Scientist: What surface of the target does this nanobody cover?

Colleague: Mostly a face of beta strands, with neighbouring loops and the edge of a helix, on a knottin scorpion toxin-like domain-containing protein from Triticinae. The structures and outcomes we discuss are all computed, with no affinity measured.

Scientist: The target sequence is MESKAILLCLMLILQLGNSIHVEQCRQEASFTSPNCTKATCQSACQKSWGDDVLHVVCRITGITLETCYCIVCA

The starting nanobody, numbered sequentially along its chain, is EVQLQASGGGLVQAGGSLRLSCAASGSTSSIISYAWYRQSPGKERELVAKSKLDGLVYADSVKGRFTISNDAAKNTVDLQMNSLKPEDTAVYYCNAITMTWRGDPAVFGWVWGQGTQVTVSS

Folding the sequences together gives this model.
Amino acid sequence: MESKAILLCLMLILQLGNSIHVEQCRQEASFTSPNCTKATCQSACQKSWGDDVLHVVCRITGITLETCYCIVCA
Amino acid sequence: EVQLQASGGGLVQAGGSLRLSCAASGSTSSIISYAWYRQSPGKERELVAKSKLDGLVYADSVKGRFTISNDAAKNTVDLQMNSLKPEDTAVYYCNAITMTWRGDPAVFGWVWGQGTQVTVSS
Repeated sequence: MESKAILLCLMLILQLGNSIHVEQCRQEASFTSPNCTKATCQSACQKSWGDDVLHVVCRITGITLETCYCIVCA
Repeated sequence: EVQLQASGGGLVQAGGSLRLSCAASGSTSSIISYAWYRQSPGKERELVAKSKLDGLVYADSVKGRFTISNDAAKNTVDLQMNSLKPEDTAVYYCNAITMTWRGDPAVFGWVWGQGTQVTVSS
């Protein structure tokens, strides 16, 4: 194991460790219904996740079905 | 791909105002959030202002003085900075969170612009 390579890796890791903490985002399914609107999706997501909700999206996920997704970032 | 370009920094006296602007280009329809961060020498980069689902979030140190605004038609996000203090001296960075559906689940990204220097003299 080369000590110079280990030192270079540690220096690179320290440089990366000086960056801002990056929020991690994930999607969470909230409900599926024939009618998903921004308003109903937003209300459901805020009820489940509160202030952690960054964004909401209604997607077509079946022939006549739409799914509300909560984009949660913390 | 999304690219961000921040502008509007400069030197201003305490009590003055500046307006920063961040222009987005590329796959801008993938952007779901804009934010402004700042970094003073020897300190960690900190959140200044962020757009969220239920409104806007501001750092306590800038509440009432700074306003973030977004123009989706122009793909810009601005930071209006009023009543500037020497403590606001920093490099200011705009940031975007992106989301793409390549399948299920979605893929998220973080994009940073180049910084713009704001210097507030006493």

Each variant is compared with the incumbent, the best design so far. Is Ile97Asn, in CDR3, tolerated without loss of affinity?

Colleague: No, predicted affinity drops. Ile97 rests against the target's Cys25 and Leu54, whereas the variant has no reliable placement. A polar amide probably suits that hydrophobic patch poorly.

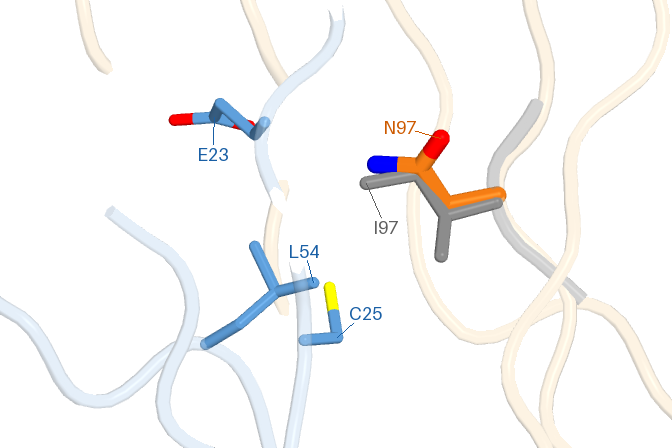
Ile97Asn overlaid on the incumbent's pose near Cys25 and Leu54, with the old side chain gray, the new one orange and target residues blue. These views use one predicted model apiece and draw its polar contacts as dashes; only those that persist from model to model count as bonds in the text.

Scientist: What's the likely effect of Asp104His in CDR3?

Colleague: Likely a loss in binding. Asp104 hydrogen-bonds to the target's Gln27, and with histidine the pose is uncertain. The bulkier ring may be unable to reproduce that bond.

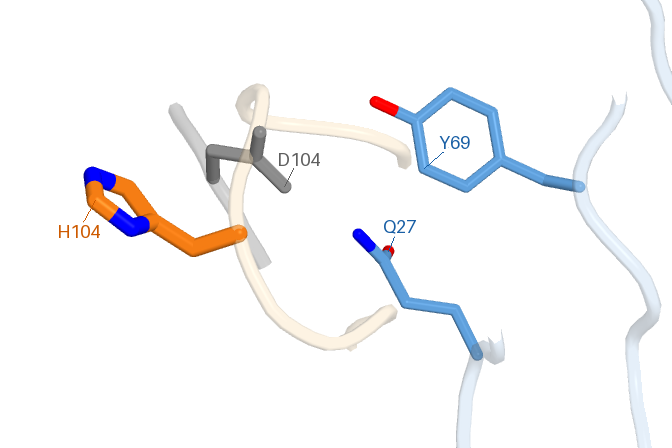
Asp104His overlaid on the incumbent's pose near target Gln27 and Tyr69.

Scientist: Is binding preserved with Ser33Asn in CDR1 plus Ala106Lys in CDR3?

Colleague: No, it's predicted to be reduced. Ser33 touches the target's Leu54, and Ala106's backbone hydrogen-bonds to its Gln27. The variant has no trustworthy pose. Either larger side chain could crowd the interface, but their effects can't be separated.

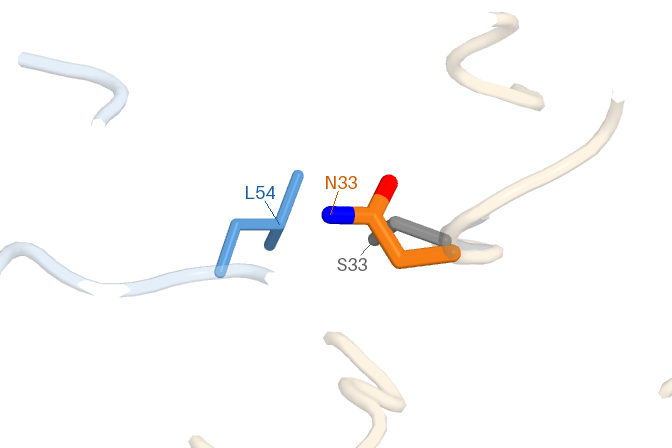
Ser33Asn overlaid on the incumbent's pose beside target Leu54.

Scientist: How does Leu53Val, in CDR2, compare with the incumbent?

Colleague: It probably outperforms it by a wide margin, and becomes the new incumbent. Like leucine, valine contacts the target's Gln42, Val53 and Val56 and makes a backbone-to-backbone hydrogen bond with its Leu54. It also reaches target His55. Being shorter and beta-branched, it may fit more snugly and favor a strand-like backbone.

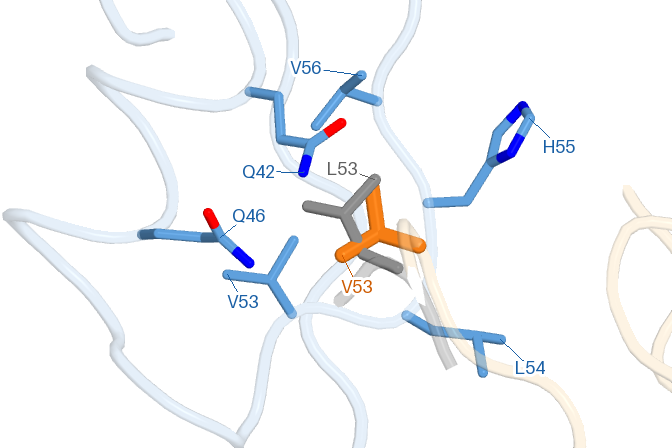
Leu53Val among target Gln42, Val53, Leu54, His55 and Val56.

Scientist: What verdict would you give Trp101Tyr in CDR3?

Colleague: Unfavorable; predicted binding goes down. Tryptophan spans the target's Gln27, Arg59 and Tyr69, while tyrosine keeps only Arg59. The binder's Asp104 and Ala106 also lose their hydrogen bonds to Gln27, suggesting that the larger ring helps seat the loop.

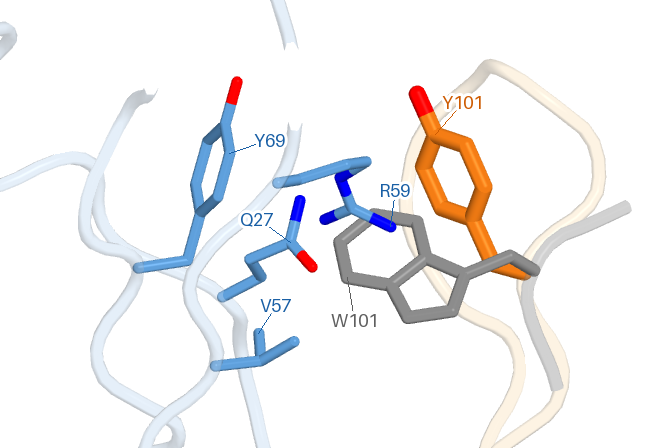
Trp101Tyr with target Gln27, Arg59 and Tyr69.

Scientist: Is Trp101Glu tolerated?

Colleague: No, modelled affinity falls sharply. Glutamate forms a salt bridge with the target's Arg59 but gives up Gln27 and Tyr69. The binder's Ala106 loses its bond to Gln27, and framework Arg45 and Trp112 leave target Ile20. A charge pair apparently can't replace a broad aromatic surface.

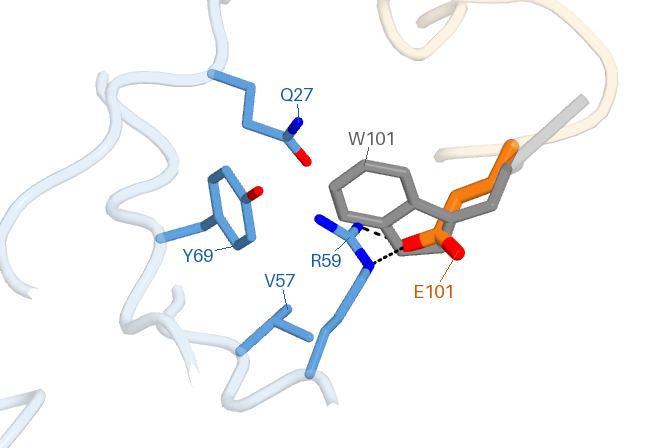
Trp101Glu with target Gln27, Arg59 and Tyr69.

Scientist: What's the likely effect of Asp104Glu?

Colleague: Likely a large loss in binding, with no dependable pose. The charge is unchanged, but the extra methylene may misplace the group that bonds to the target's Gln27. Together with histidine, this suggests that aspartate's short reach matters.

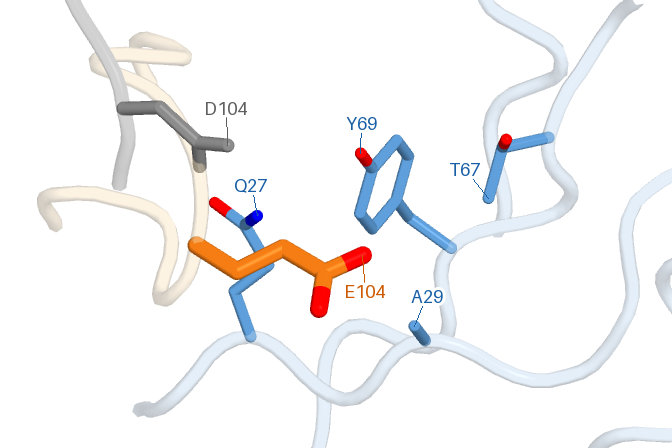
Asp104Glu overlaid on the incumbent's pose near target Gln27 and Tyr69.

Scientist: Is binding preserved with Phe108Gln in CDR3?

Colleague: No, it's expected to be greatly reduced. Phe108 lies against the target's Cys25, Arg26 and Ile71, and the glutamine variant can't be placed with confidence. Covering that largely nonpolar spot with an amide is probably costly.

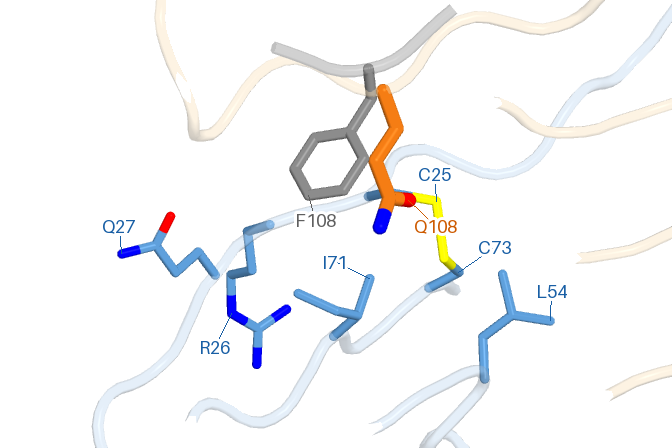
Phe108Gln overlaid on the incumbent's pose near target Cys25, Arg26 and Ile71.

Scientist: Evaluate Phe108Leu against the incumbent.

Colleague: It probably outperforms it, and is carried forward. Leucine keeps the same partners, while the binder's Ile32 gains target Ile71, Met99 gains target Val57, and Asp104 hydrogen-bonds to target Tyr69. The site seems to need hydrophobicity, and a smaller side chain may let neighbouring residues settle closer.

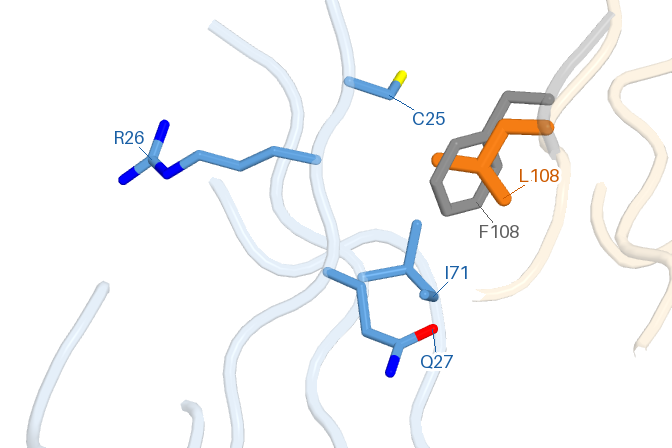
Phe108Leu with target Cys25, Arg26 and Ile71.

Scientist: Your verdict on Ser33Tyr?

Colleague: Strongly unfavorable; predicted binding goes down. Serine sits against the target's Leu54, and with tyrosine no convincing pose emerges. There may be too little room, which would also fit the earlier variant containing Asn33.

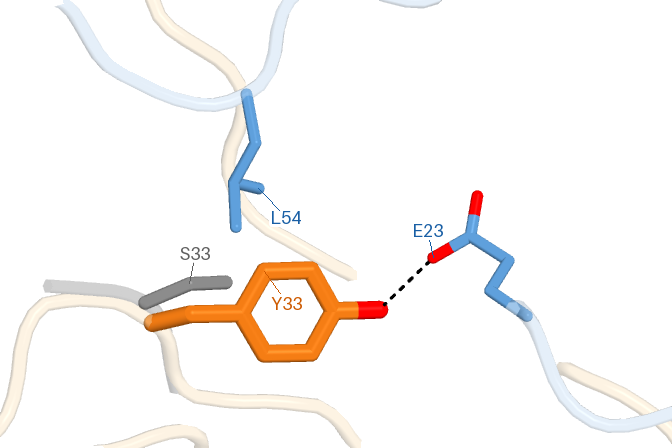
Ser33Tyr near target Glu23 and Leu54.

Scientist: Is Ile32Thr, in CDR1, tolerated?

Colleague: No, computed affinity drops steeply. Ile32 covers the target's Leu54, His55 and Ile71, while the variant's placement is uncertain. Threonine keeps the branching but is smaller and more polar, probably a poor match for this greasy surface.

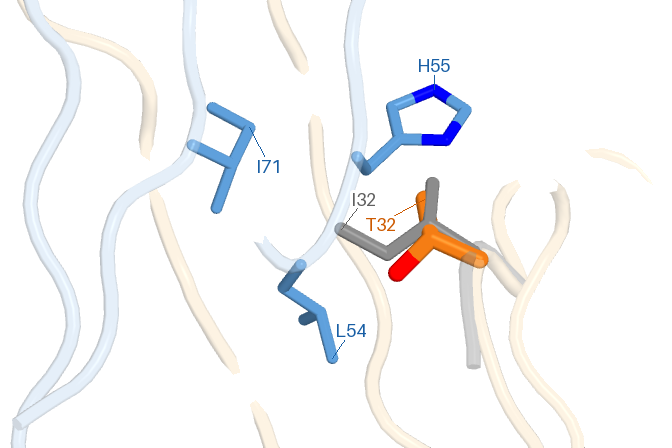
Ile32Thr overlaid on the incumbent's pose near target Leu54, His55 and Ile71.

Scientist: What's the likely effect of Asp54Ser in CDR2 with Pro105Thr in CDR3?

Colleague: Likely a gain in binding, and both substitutions join the incumbent. Binder position 54 only grazes the target's Gln42 and Gln46 either way, and Thr105 touches its Gln27 more lightly than proline does. Elsewhere, the binder's Glu44 gains target His21, Lys52 gains target Leu54, and Val53 makes a backbone hydrogen bond to target Gln42.

That same Val53 loses target His55, while Trp101's contact and Asp104's side-chain bond with Gln27 disappear. Removing a negative charge may help, since Asp54 lies near target Asp51 in the starting design, but neither substitution can be credited alone.

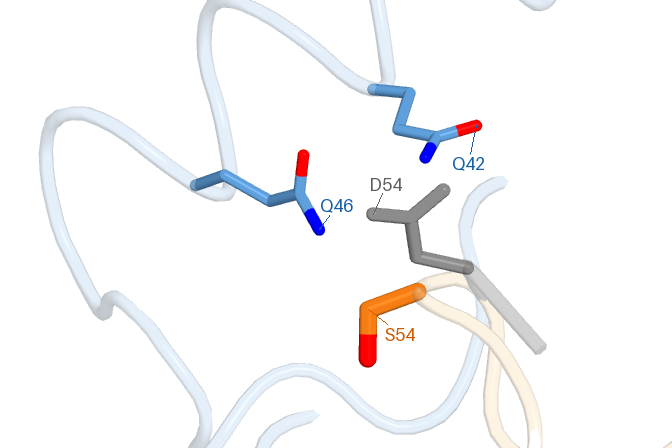
Asp54Ser near target Gln42 and Gln46.

Scientist: Is binding preserved with Trp101Leu?

Colleague: No, it's predicted to be much reduced. Tryptophan now covers the target's Val57, Arg59 and Tyr69, but leucine reaches only Arg59, and the binder's Lys52 loses target Leu54. As with tyrosine and glutamate, the replacement seems too small to span the site.

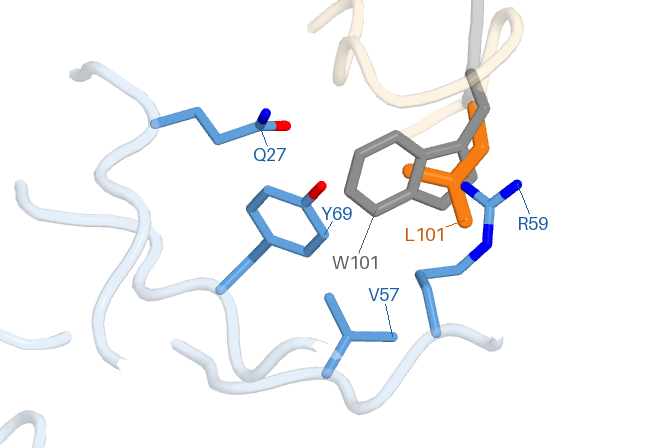
Trp101Leu with target Val57, Arg59 and Tyr69.

Scientist: How does the binder's Val53Thr compare with the incumbent?

Colleague: It probably underperforms it. Threonine keeps the backbone pairing with target Leu54 and adds a hydrogen bond to that backbone, but loses packing against the target's Val53, Leu54 and Val56, plus the bond to Gln42. Elsewhere, the binder's Trp110 gains target Cys25 and Ile32 loses target Ile71. With the shape so similar, valine's nonpolar methyl seems worth more than a hydroxyl.

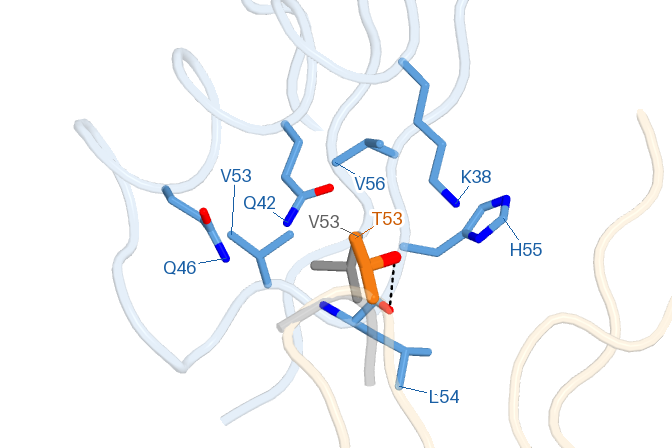
Val53Thr among target Gln42, Val53, Leu54 and Val56.

Scientist: What's your verdict on Met99Phe in CDR3?

Colleague: Unfavorable; expected binding goes down. Methionine touches the target's His55, Val57 and Ile71. Phenylalanine loses His55, and the binder's Ile32 again loses Ile71. A flexible chain may fit between these neighbours better than a rigid ring.

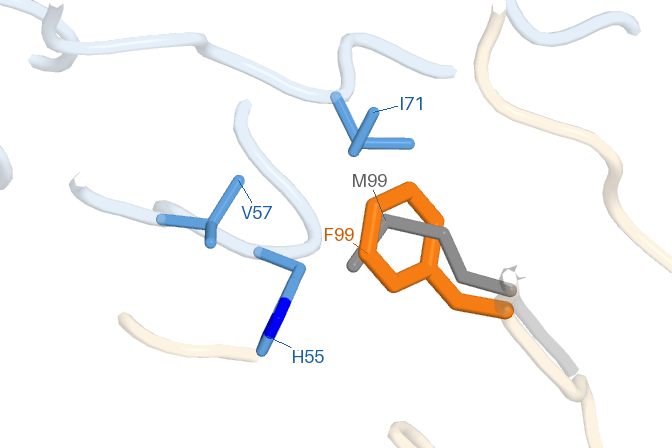
Met99Phe with target His55, Val57 and Ile71.

Scientist: Is Lys52His, in CDR2, tolerated?

Colleague: No, predicted affinity declines. Lysine hydrogen-bonds to the backbone of target Asp51 and touches target Leu54. Histidine keeps both, adding a bond to the target's Val53 backbone and packing on its Asp51 and Val53. The binder's Ser54 bonds to target Gln46 and Leu108 gains target Arg26, though Glu44 loses its bond to target His21. These contacts don't explain the decline; losing positive charge near Asp51 might.

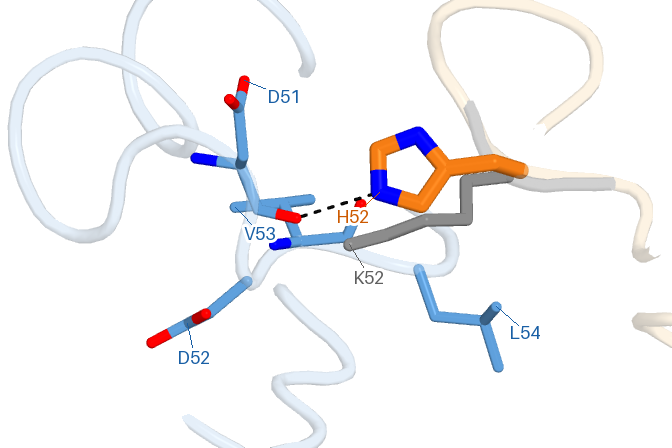
Lys52His with target Asp51, Val53 and Leu54.

Scientist: Which design is best overall?

Colleague: The one carrying Leu53Val, Phe108Leu, Asp54Ser and Pro105Thr. It has a confident modelled interface and is predicted to bind far better than the start.

Its sequence is EVQLQASGGGLVQAGGSLRLSCAASGSTSSIISYAWYRQSPGKERELVAKSKVSGLVYADSVKGRFTISNDAAKNTVDLQMNSLKPEDTAVYYCNAITMTWRGDTAVLGWVWGQGTQVTVSS

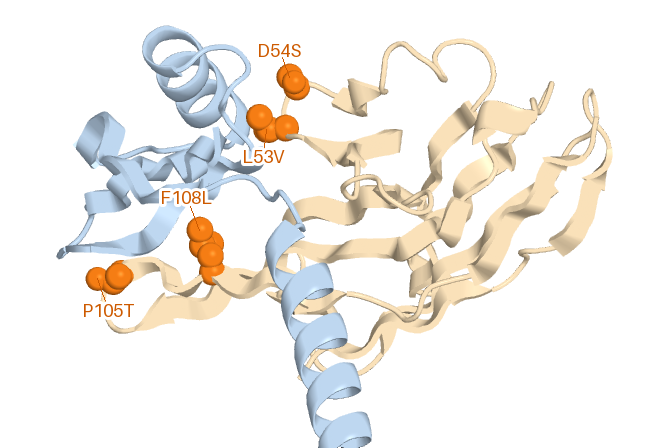
The final complex, with the target pale blue, the binder pale orange and side chains that differ from the start as orange spheres.

Scientist: So what does this target want from a binder?

Colleague: The predictions favor well-fitted hydrophobic side chains over its strands: binder Ile32, Ile97, Met99 and Leu108 across target Cys25, Leu54, His55, Val57 and Ile71. They favor valine at binder position 53, pairing backbones with target Leu54, and tryptophan at 101, spanning target Val57, Arg59 and Tyr69.

Around that core, they favor the binder's small Ser33, Lys52 near target Asp51, and Asp104 beside target Gln27. Ser54 and Thr105 are supported only as a pair. Binder Lys50's salt bridge to target Glu23 and Trp110's packing there persist, but are untested.

They argue against polar replacements at binder positions 32, 53, 97 and 108, rings at 33 and 99, longer side chains at 104, and anything smaller at 101, even when a new hydrogen bond or salt bridge is on offer.